# Designing a helical minibinder against a DNA repair methyltransferase

The binder covered a largely hydrophobic surface of a bacterial methylated-DNA--protein-cysteine methyltransferase. This surface comprised a helix bearing two phenylalanines, a neighbouring nonpolar loop, and a helix near the C-terminus. The binder, 64 residues long, laid two helices across it. All structures and effects on binding described here were computed rather than measured.

Target sequence: MGIAEDDGQIAHVFFEKDSPSVGDEDGEAPVLQEAFQQLNAYFQGRLKTFSLPLCLKGTVFQHKVWQATLQCPYGRTTTYKDLAVYINNPKASRAVGLALNKNPLPIFIPCHRVLGRYGDLTGYRGGLALKETLLQWERGKYS

Starting binder: HNLYNMSKEEMIEGLKRARRELRREVAREVREGKIKPEDAAYTILGPLIRLLMRMLRVLRERQQ

A model of the two together, with the target as the first chain:
Amino acid sequence: MGIAEDDGQIAHVFFEKDSPSVGDEDGEAPVLQEAFQQLNAYFQGRLKTFSLPLCLKGTVFQHKVWQATLQCPYGRTTTYKDLAVYINNPKASRAVGLALNKNPLPIFIPCHRVLGRYGDLTGYRGGLALKETLLQWERGKYS
Amino acid sequence: HNLYNMSKEEMIEGLKRARRELRREVAREVREGKIKPEDAAYTILGPLIRLLMRMLRVLRERQQ
Repeated sequence: MGIAEDDGQIAHVFFEKDSPSVGDEDGEAPVLQEAFQQLNAYFQGRLKTFSLPLCLKGTVFQHKVWQATLQCPYGRTTTYKDLAVYINNPKASRAVGLALNKNPLPIFIPCHRVLGRYGDLTGYRGGLALKETLLQWERGKYS
Repeated sequence: HNLYNMSKEEMIEGLKRARRELRREVAREVREGKIKPEDAAYTILGPLIRLLMRMLRVLRERQQ
């Protein structure tokens, strides 16, 4: 199914017994319910900071990159170089980009806010058009 | 789904329908042993995020 093919980077998460869901809305995992509520609020322009308890599988380096990326506020941007400096690995800008390309939860981990040194969009797993759209959305351009 | 003709409210309802459809499909795959139960929520969430990103693209294109 197209669902499985699009999810090649699925990470393990905390998981409530009974929750995945088996049927009606009442059986849904609490993390999925909260994630969906926050996605809707983001789509409606009402939410600027996500607050999900994420437990993602990844290397120590990937976790450092993703945690640093979470510090970039809504409507702001940073660079691959600045993230590399922030995680105390200033020569690792390319590796930072690779870790961001492995981000399992776009939007929640806001890798779309990370640009090249000259403001160039230089890569995004969902394509450069989507990266630009998310940036413009956050700058108040959805109207 | 023809996103280009949908209102924002219809898009929100479309996200709700997509969530329900994904839950049913993933629940079946969990019962069949194809997906671990602990992976089910994130298996649903990825496609929902991608659908939302496409909806945002359509809304942006209407502003041009």

Binder helix 1 ran along target Phe36 and Phe43. Helix 2 crossed the target loop from Leu105 to Phe108 and continued to target Leu130 and Trp137. Each variant was made from the best design at that point, called the parent.

## 1. L22I/D39Y/L59Y

Binder Leu22 touched target Ile3, binder Asp39 hydrogen-bonded to target His12, and binder Leu59 lay against target Phe43 and Trp137. With all three replaced, predicted binding was far weaker than the parent's. No reliable complex emerged, and the loss could not be assigned to any one substitution.

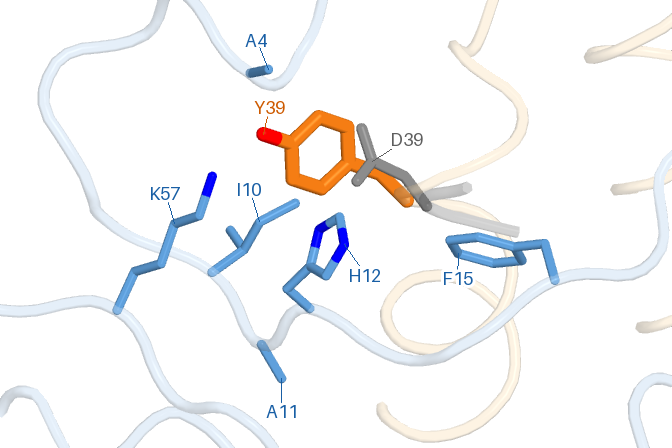
D39Y near target Ala11, His12 and Phe15, with the old side chain gray, the new one orange and target residues blue. Here and below, any dashes link polar atoms that lie close in one sampled model; the description keeps to bonds found in a majority of the models.

## 2. R50Q

Arg50, in binder helix 2, formed a salt bridge with target Asp7. With glutamine there, computed affinity roughly matched that of the parent, which was retained. Gln50 made no lasting contact, and binder Met53 lost target Tyr124. The salt bridge apparently contributed little, as is common when water competes for the charges.

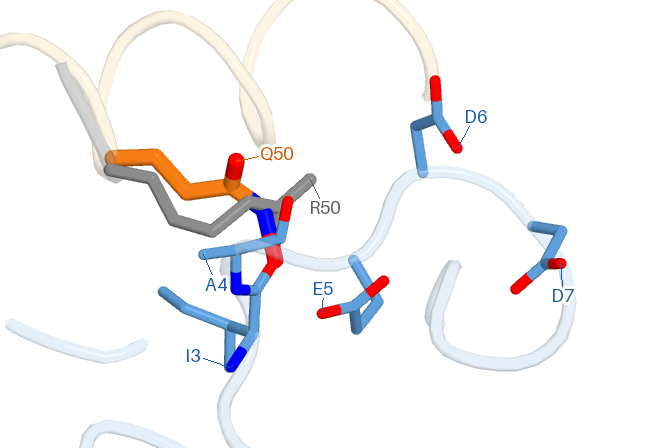
R50Q beside target Ile3, Asp6 and Asp7.

## 3. L48K

Leu48, in binder helix 2, rested against target Phe36. The L48K variant was predicted to be a much weaker binder than the parent. It had no dependable placement on the target, probably because burying lysine's charge beside an aromatic patch was costly.

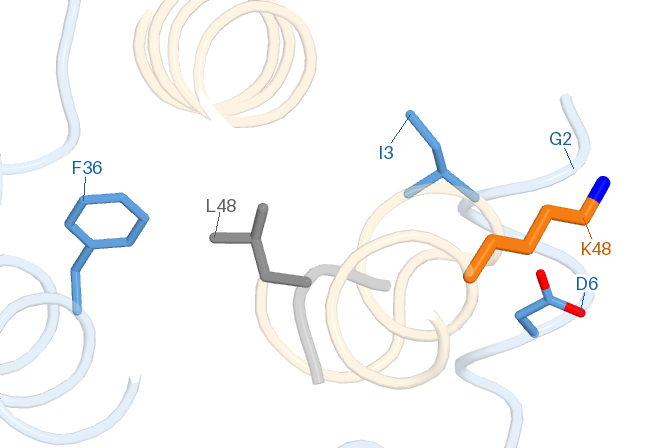
L48K laid onto the parent's pose, near target Ile3, Asp6 and Phe36.

## 4. Y42M/T43F/M55W

Binder Tyr42 contacted target Val13, Leu56 and Leu105, binder Thr43 grazed target Ile3, and binder Met55 met target Phe43. Modelled binding of this helix 2 variant fell far below the parent's. Its position on the target was uncertain. Lost tyrosine packing or crowding by the new rings could each have been responsible.

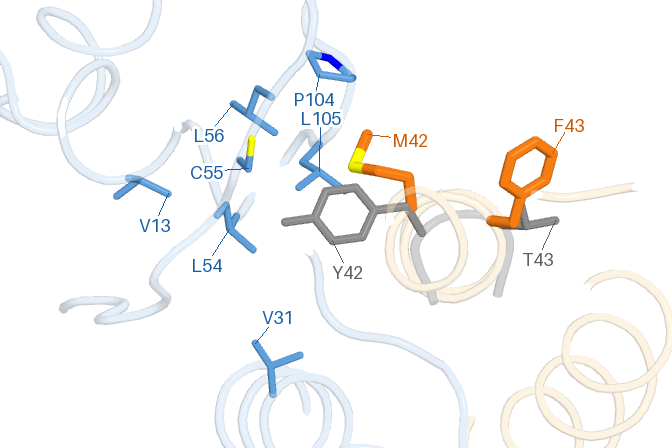
Y42M and T43F with target Val13, Leu56, Pro104 and Leu105.

## 5. L56R

Binder Leu56, late in helix 2, nestled against target Phe43 and Trp137. With arginine there, predicted affinity decreased sharply relative to the parent. No convincing bound arrangement was found, suggesting that these rings needed a nonpolar partner.

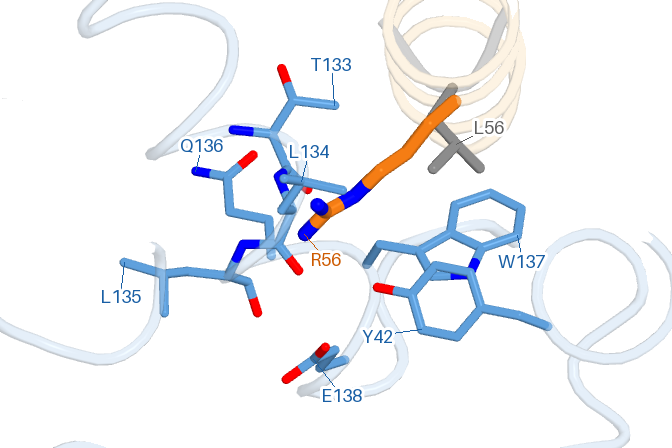
L56R laid onto the parent's pose, near target Tyr42, Leu134 and Trp137.

## 6. P47N

Pro47, within binder helix 2, only brushed target Ile3. The P47N variant was computed to be a weaker binder than the parent. It could not be placed reliably, and so slight a contact did not explain why. Proline may have mattered by shaping the helix.

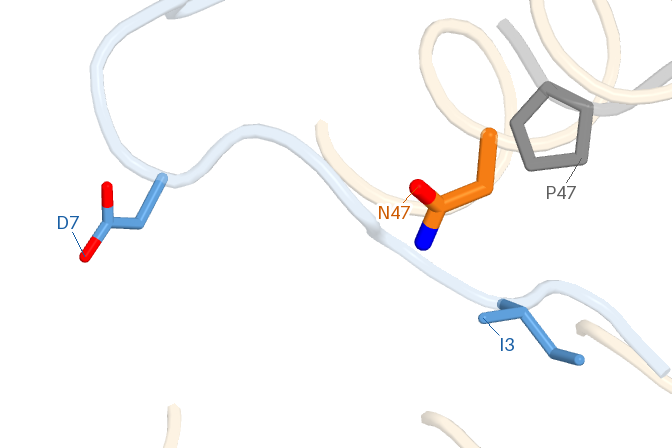
P47N near target Ile3 and Asp7.

## 7. R57M

Arg57, in binder helix 2, leaned on target Leu130 without forming a salt bridge. Predicted binding of the R57M variant was far stronger than the parent's, and it became the new parent.

Met57 kept target Leu130 and added Thr133. Elsewhere, binder Leu59 gained target Tyr142, while binder Met53 lost target Tyr124. Methionine probably suited the site because it offered a long, flexible chain without bringing a charge against leucine.

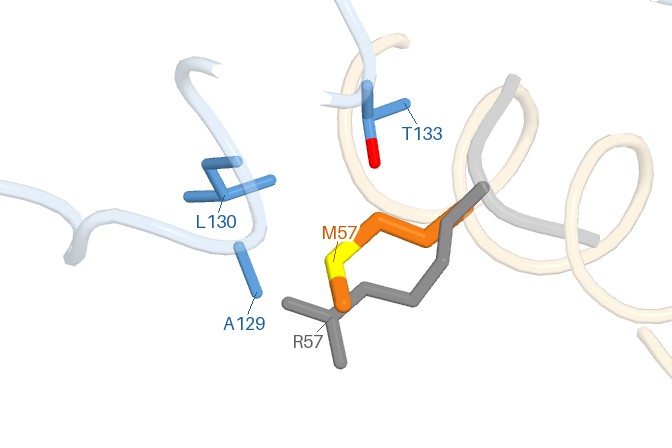
R57M with target Ala129, Leu130 and Thr133.

## 8. M53E

Binder Met53, a helical turn earlier, reached target Pro106, Ile107 and Leu130. With glutamate in its place, expected affinity dropped far below the parent's. No trustworthy complex formed, likely because these nonpolar side chains could not compensate a carboxylate for losing its water.

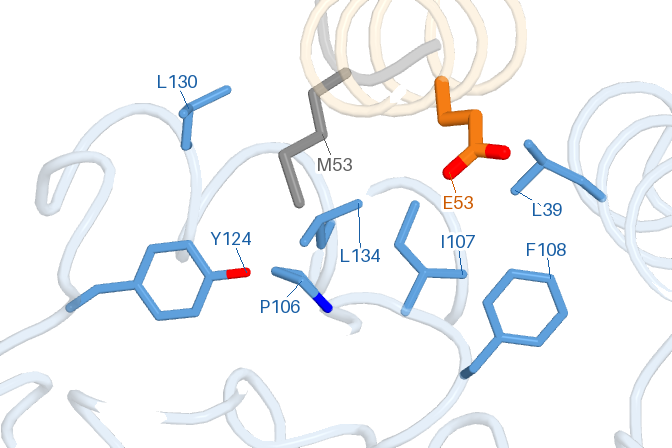
M53E laid onto the parent's pose, among target Pro106, Ile107, Tyr124 and Leu130.

## 9. G14M/L15I/R20K

In binder helix 1, Gly14 and Arg20 had no persistent partners on the target, whereas Leu15 touched target Phe36. The variant was predicted to be a much weaker binder than the parent.

None of the new residues held a contact, and the binder shifted. Target Phe36 gained binder Leu45 and Leu48 but lost binder Lys16, while binder Leu52 and Leu59 left target Tyr42 and Tyr142, respectively. Disrupted helix 1 packing was a plausible cause, though no substitution was tested alone.

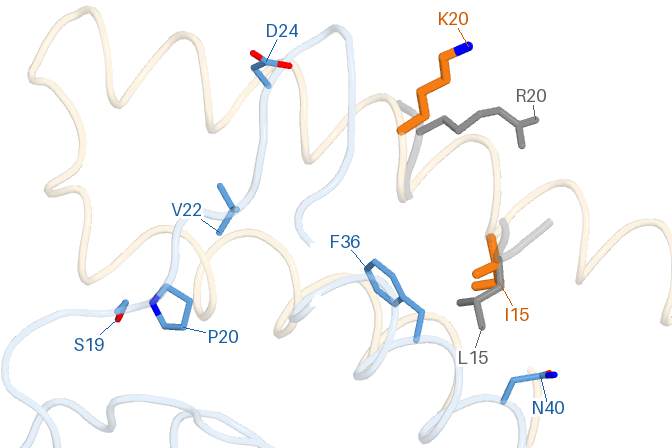
R20K and L15I with target Val22, Asp24, Phe36 and Asn40.

## 10. I12V/R19Y/A41D

Binder Ile12 touched target Phe43 and Gln44. Binder Arg19 paired with target Glu28 and lay on target Phe36, and binder Ala41 grazed target Leu32. Computed binding of the variant was on par with that of the parent, which stayed.

The binder shifted, and its Arg23 stopped packing against target Glu28. Val12 kept the same partners, while Tyr19 contacted target Leu32, Gln33 and Phe36, hydrogen-bonding to Gln33. Asp41 made only glancing contacts. Gains and losses may have cancelled.

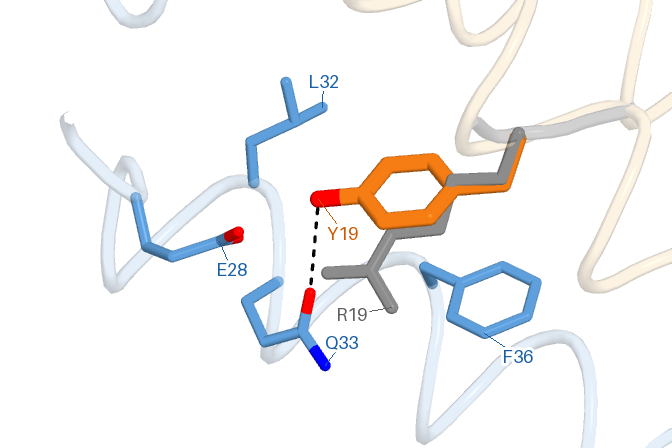
R19Y with target Glu28, Leu32, Gln33 and Phe36, the old binder laid onto the new pose.

## 11. M6I/L51Y/M53I

Binder Met6, in a loop, and Leu51, in helix 2, made no stable contact, while Met53 engaged target Pro106, Ile107 and Leu130. With these substitutions, modelled affinity decreased greatly relative to the parent.

The binder sat differently, with Ile6 and Tyr51 unengaged and Ile53 missing target Ile107. The shorter, branched isoleucine may have fitted poorly, but its effect was not isolated.

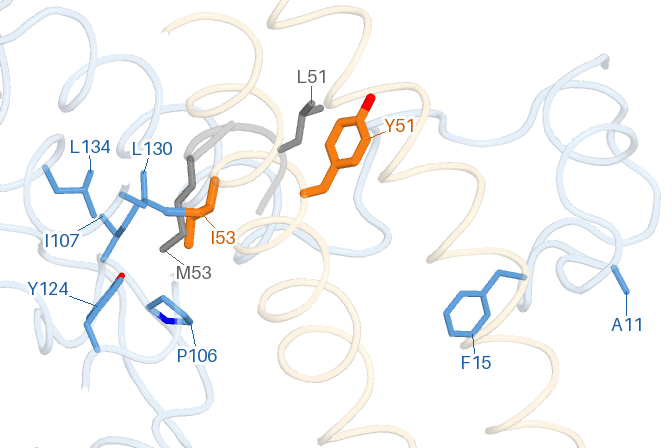
M53I and L51Y with target Phe15, Pro106, Ile107 and Leu130.

## 12. R19Y

Binder Arg19, which bridged to target Glu28 and touched target Phe36, was now replaced alone. The R19Y variant was predicted to be a stronger binder than the parent and was carried forward.

Tyr19 lay against target Leu32 and Phe36. As the binder shifted, its Leu15 gained target Asn40 and its Tyr42 lost target Leu56. An aromatic ring on this nonpolar patch appeared to be worth more than the salt bridge.

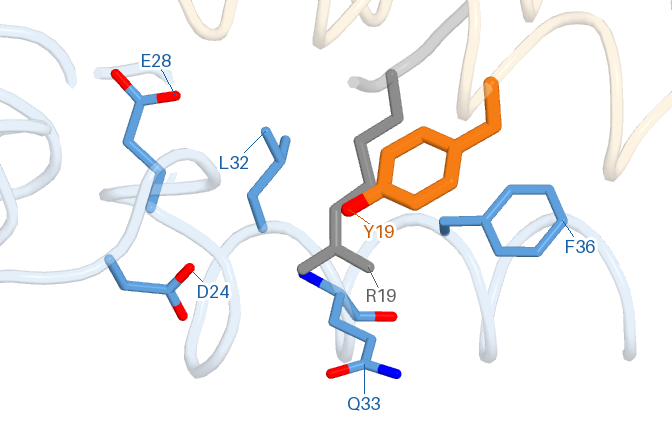
R19Y beside target Glu28, Leu32, Gln33 and Phe36.

## 13. A41D

Ala41, early in binder helix 2, lightly touched target Phe15 and Leu32. Predicted binding of the A41D variant was far weaker than the parent's. No reliable placement was found. A charge near nonpolar residues may have been costly, although variant 10, which differed only in having Val12, had accommodated it.

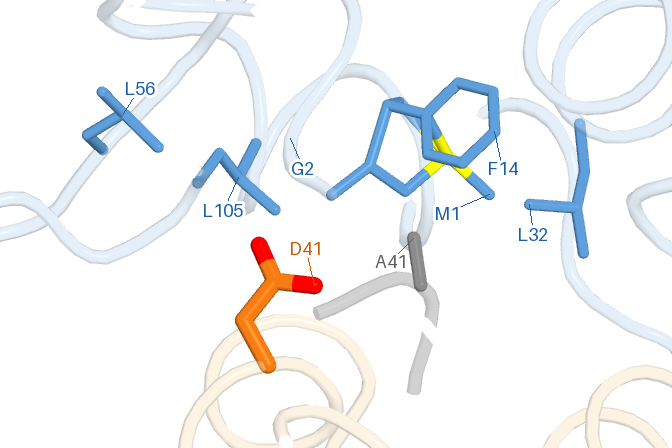
A41D laid onto the parent's pose, near target Phe14, Leu32 and Leu105.

## 14. A27V

Ala27, in binder helix 1, had no regular contact with the target. With valine there, computed affinity decreased relative to the parent. Val27 reached target Val22, and binder Arg60 gained a salt bridge with target Glu132, so the contacts did not explain the loss. Valine's lower helix propensity may have contributed.

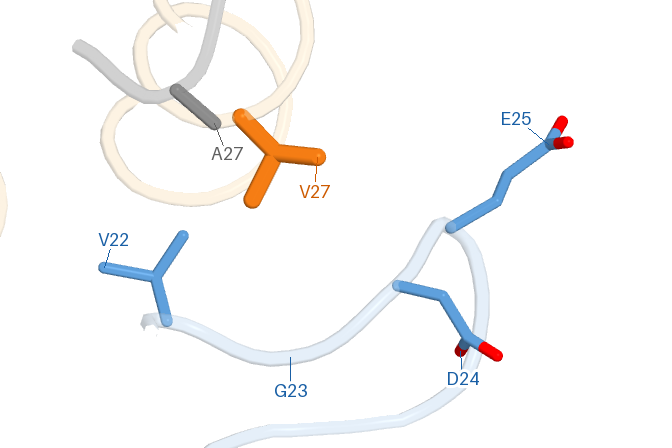
A27V near target Val22, Gly23, Asp24 and Glu25.

## 15. I12V/A41D/L52V

Binder Ile12 met target Phe43 and Gln44, binder Ala41 skimmed target Phe15 and Leu32, and binder Leu52 contacted target Leu39, Tyr42 and Phe43. The variant was modelled as a stronger binder than the parent, and all three substitutions were kept.

Val12 retained its partners, Asp41 grazed target Val13 and Leu32, and binder Val52 held target Leu39 and Phe43 but not Tyr42. Only L52V separated this sequence from variant 10, which had merely matched an earlier parent, so Val52 seemed to help in this background. The contacts did not show why, but a smaller side chain might have let its neighbours settle better.

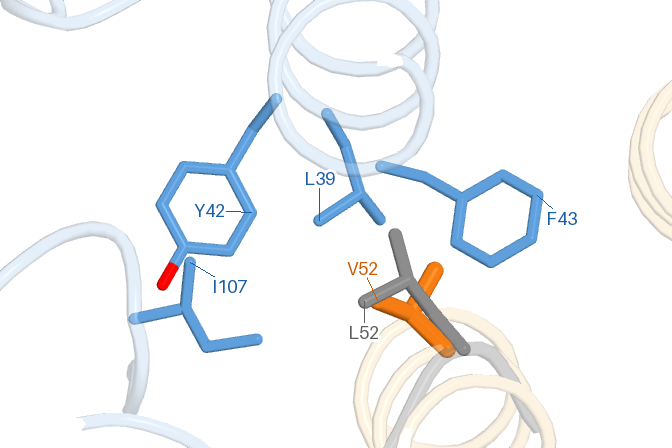
L52V among target Leu39, Tyr42, Phe43 and Ile107.

## 16. K8F

Lys8, early in binder helix 1, lay against target Phe43. Expected binding of the K8F variant was much weaker than the parent's. Its bound position was unresolved. A rigid ring may not have fitted where the flexible lysine had, even beside an aromatic partner.

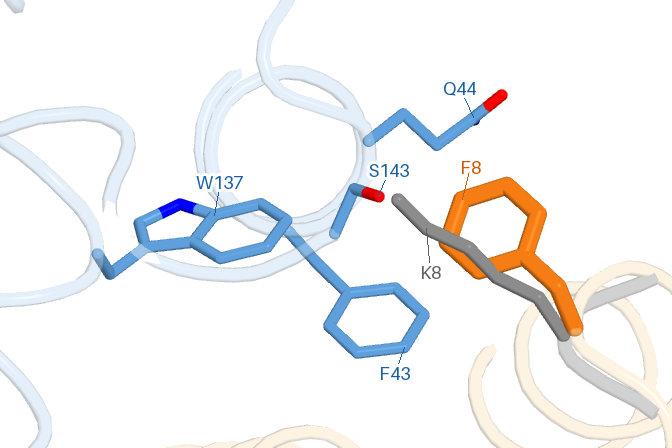
K8F laid onto the parent's pose, near target Phe43, Gln44 and Trp137.

## 17. I49E

Ile49, midway along binder helix 2, sat against target Leu105, Pro106, Ile107 and Phe108. With glutamate there, predicted affinity fell steeply relative to the parent. No credible complex remained, and as with M53E, charge burial against this loop was the likely cause.

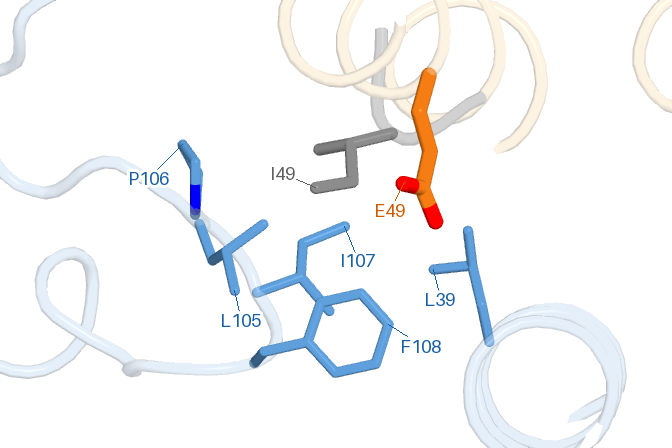
I49E laid onto the parent's pose, with target Leu39 and Leu105 to Phe108.

## 18. D41G

Binder Asp41 made only marginal contact with target Val13 and Leu32. The D41G variant was computed to bind neither more strongly nor more weakly than the parent, which was kept. Gly41 had no steady partner, suggesting that the aspartate side chain had added little.

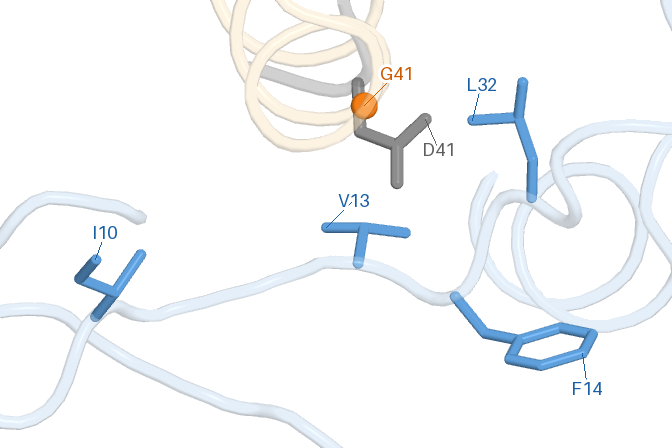
D41G near target Val13, Phe14 and Leu32.

## 19. A40E

Ala40, in binder helix 2, did not consistently touch the target. Predicted binding of the A40E variant was level with the parent's, and the substitution was not adopted. Glu40 also stayed clear, which probably explained why its charge was tolerated. Binder Leu56 gained a backbone hydrogen bond to target Tyr142 without evident benefit.

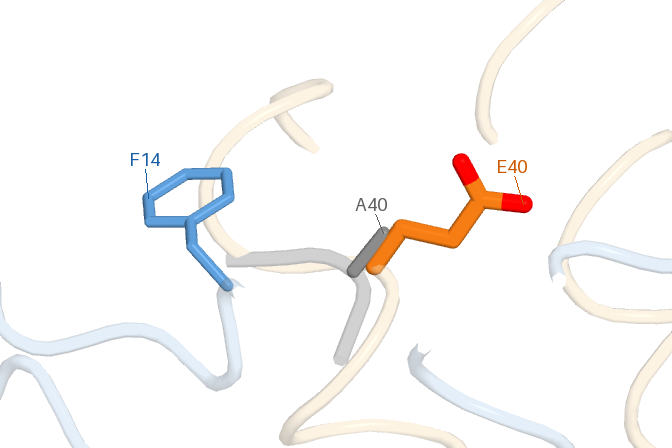
A40E with target Phe14.

## The resulting design and what the target wanted

The best design was variant 15, which carried I12V/R19Y/A41D/L52V/R57M. Its interface was modelled with confidence, and its predicted binding was far stronger than that of the starting binder.

Final binder: HNLYNMSKEEMVEGLKRAYRELRREVAREVREGKIKPEDADYTILGPLIRLVMRMLMVLRERQQ

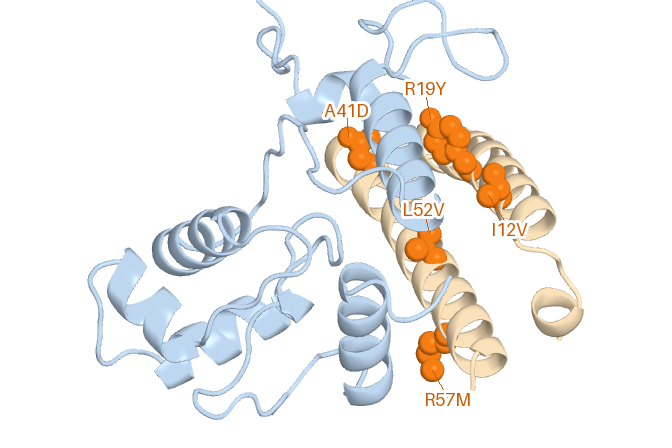
The whole final complex, with the target pale blue, the binder pale orange and side chains that differ from the start as orange spheres.

The predictions favored a nonpolar face on binder helix 2, with Ile49 and Met53 against the target's Leu105 to Phe108 loop, and binder Leu56 against target Phe43 and Trp137. A compact valine at binder position 52 suited target Leu39 and Phe43, at least alongside binder Val12 and Asp41. The clearest gains came from exchanging arginines for uncharged packing residues: binder Met57 on target Leu130 and Thr133, and binder Tyr19 on target Leu32 and Phe36.

Within the binder, the predictions also favored keeping Lys8, Ala27 and Pro47 over the replacements tried. Positions 40 and 50 tolerated a change, while the effect of Asp41 depended on the rest of the sequence. Added hydrophobic bulk was no sure route to better predicted binding, and the change most consistently disfavored was a charge at binder position 48, 49, 53 or 56.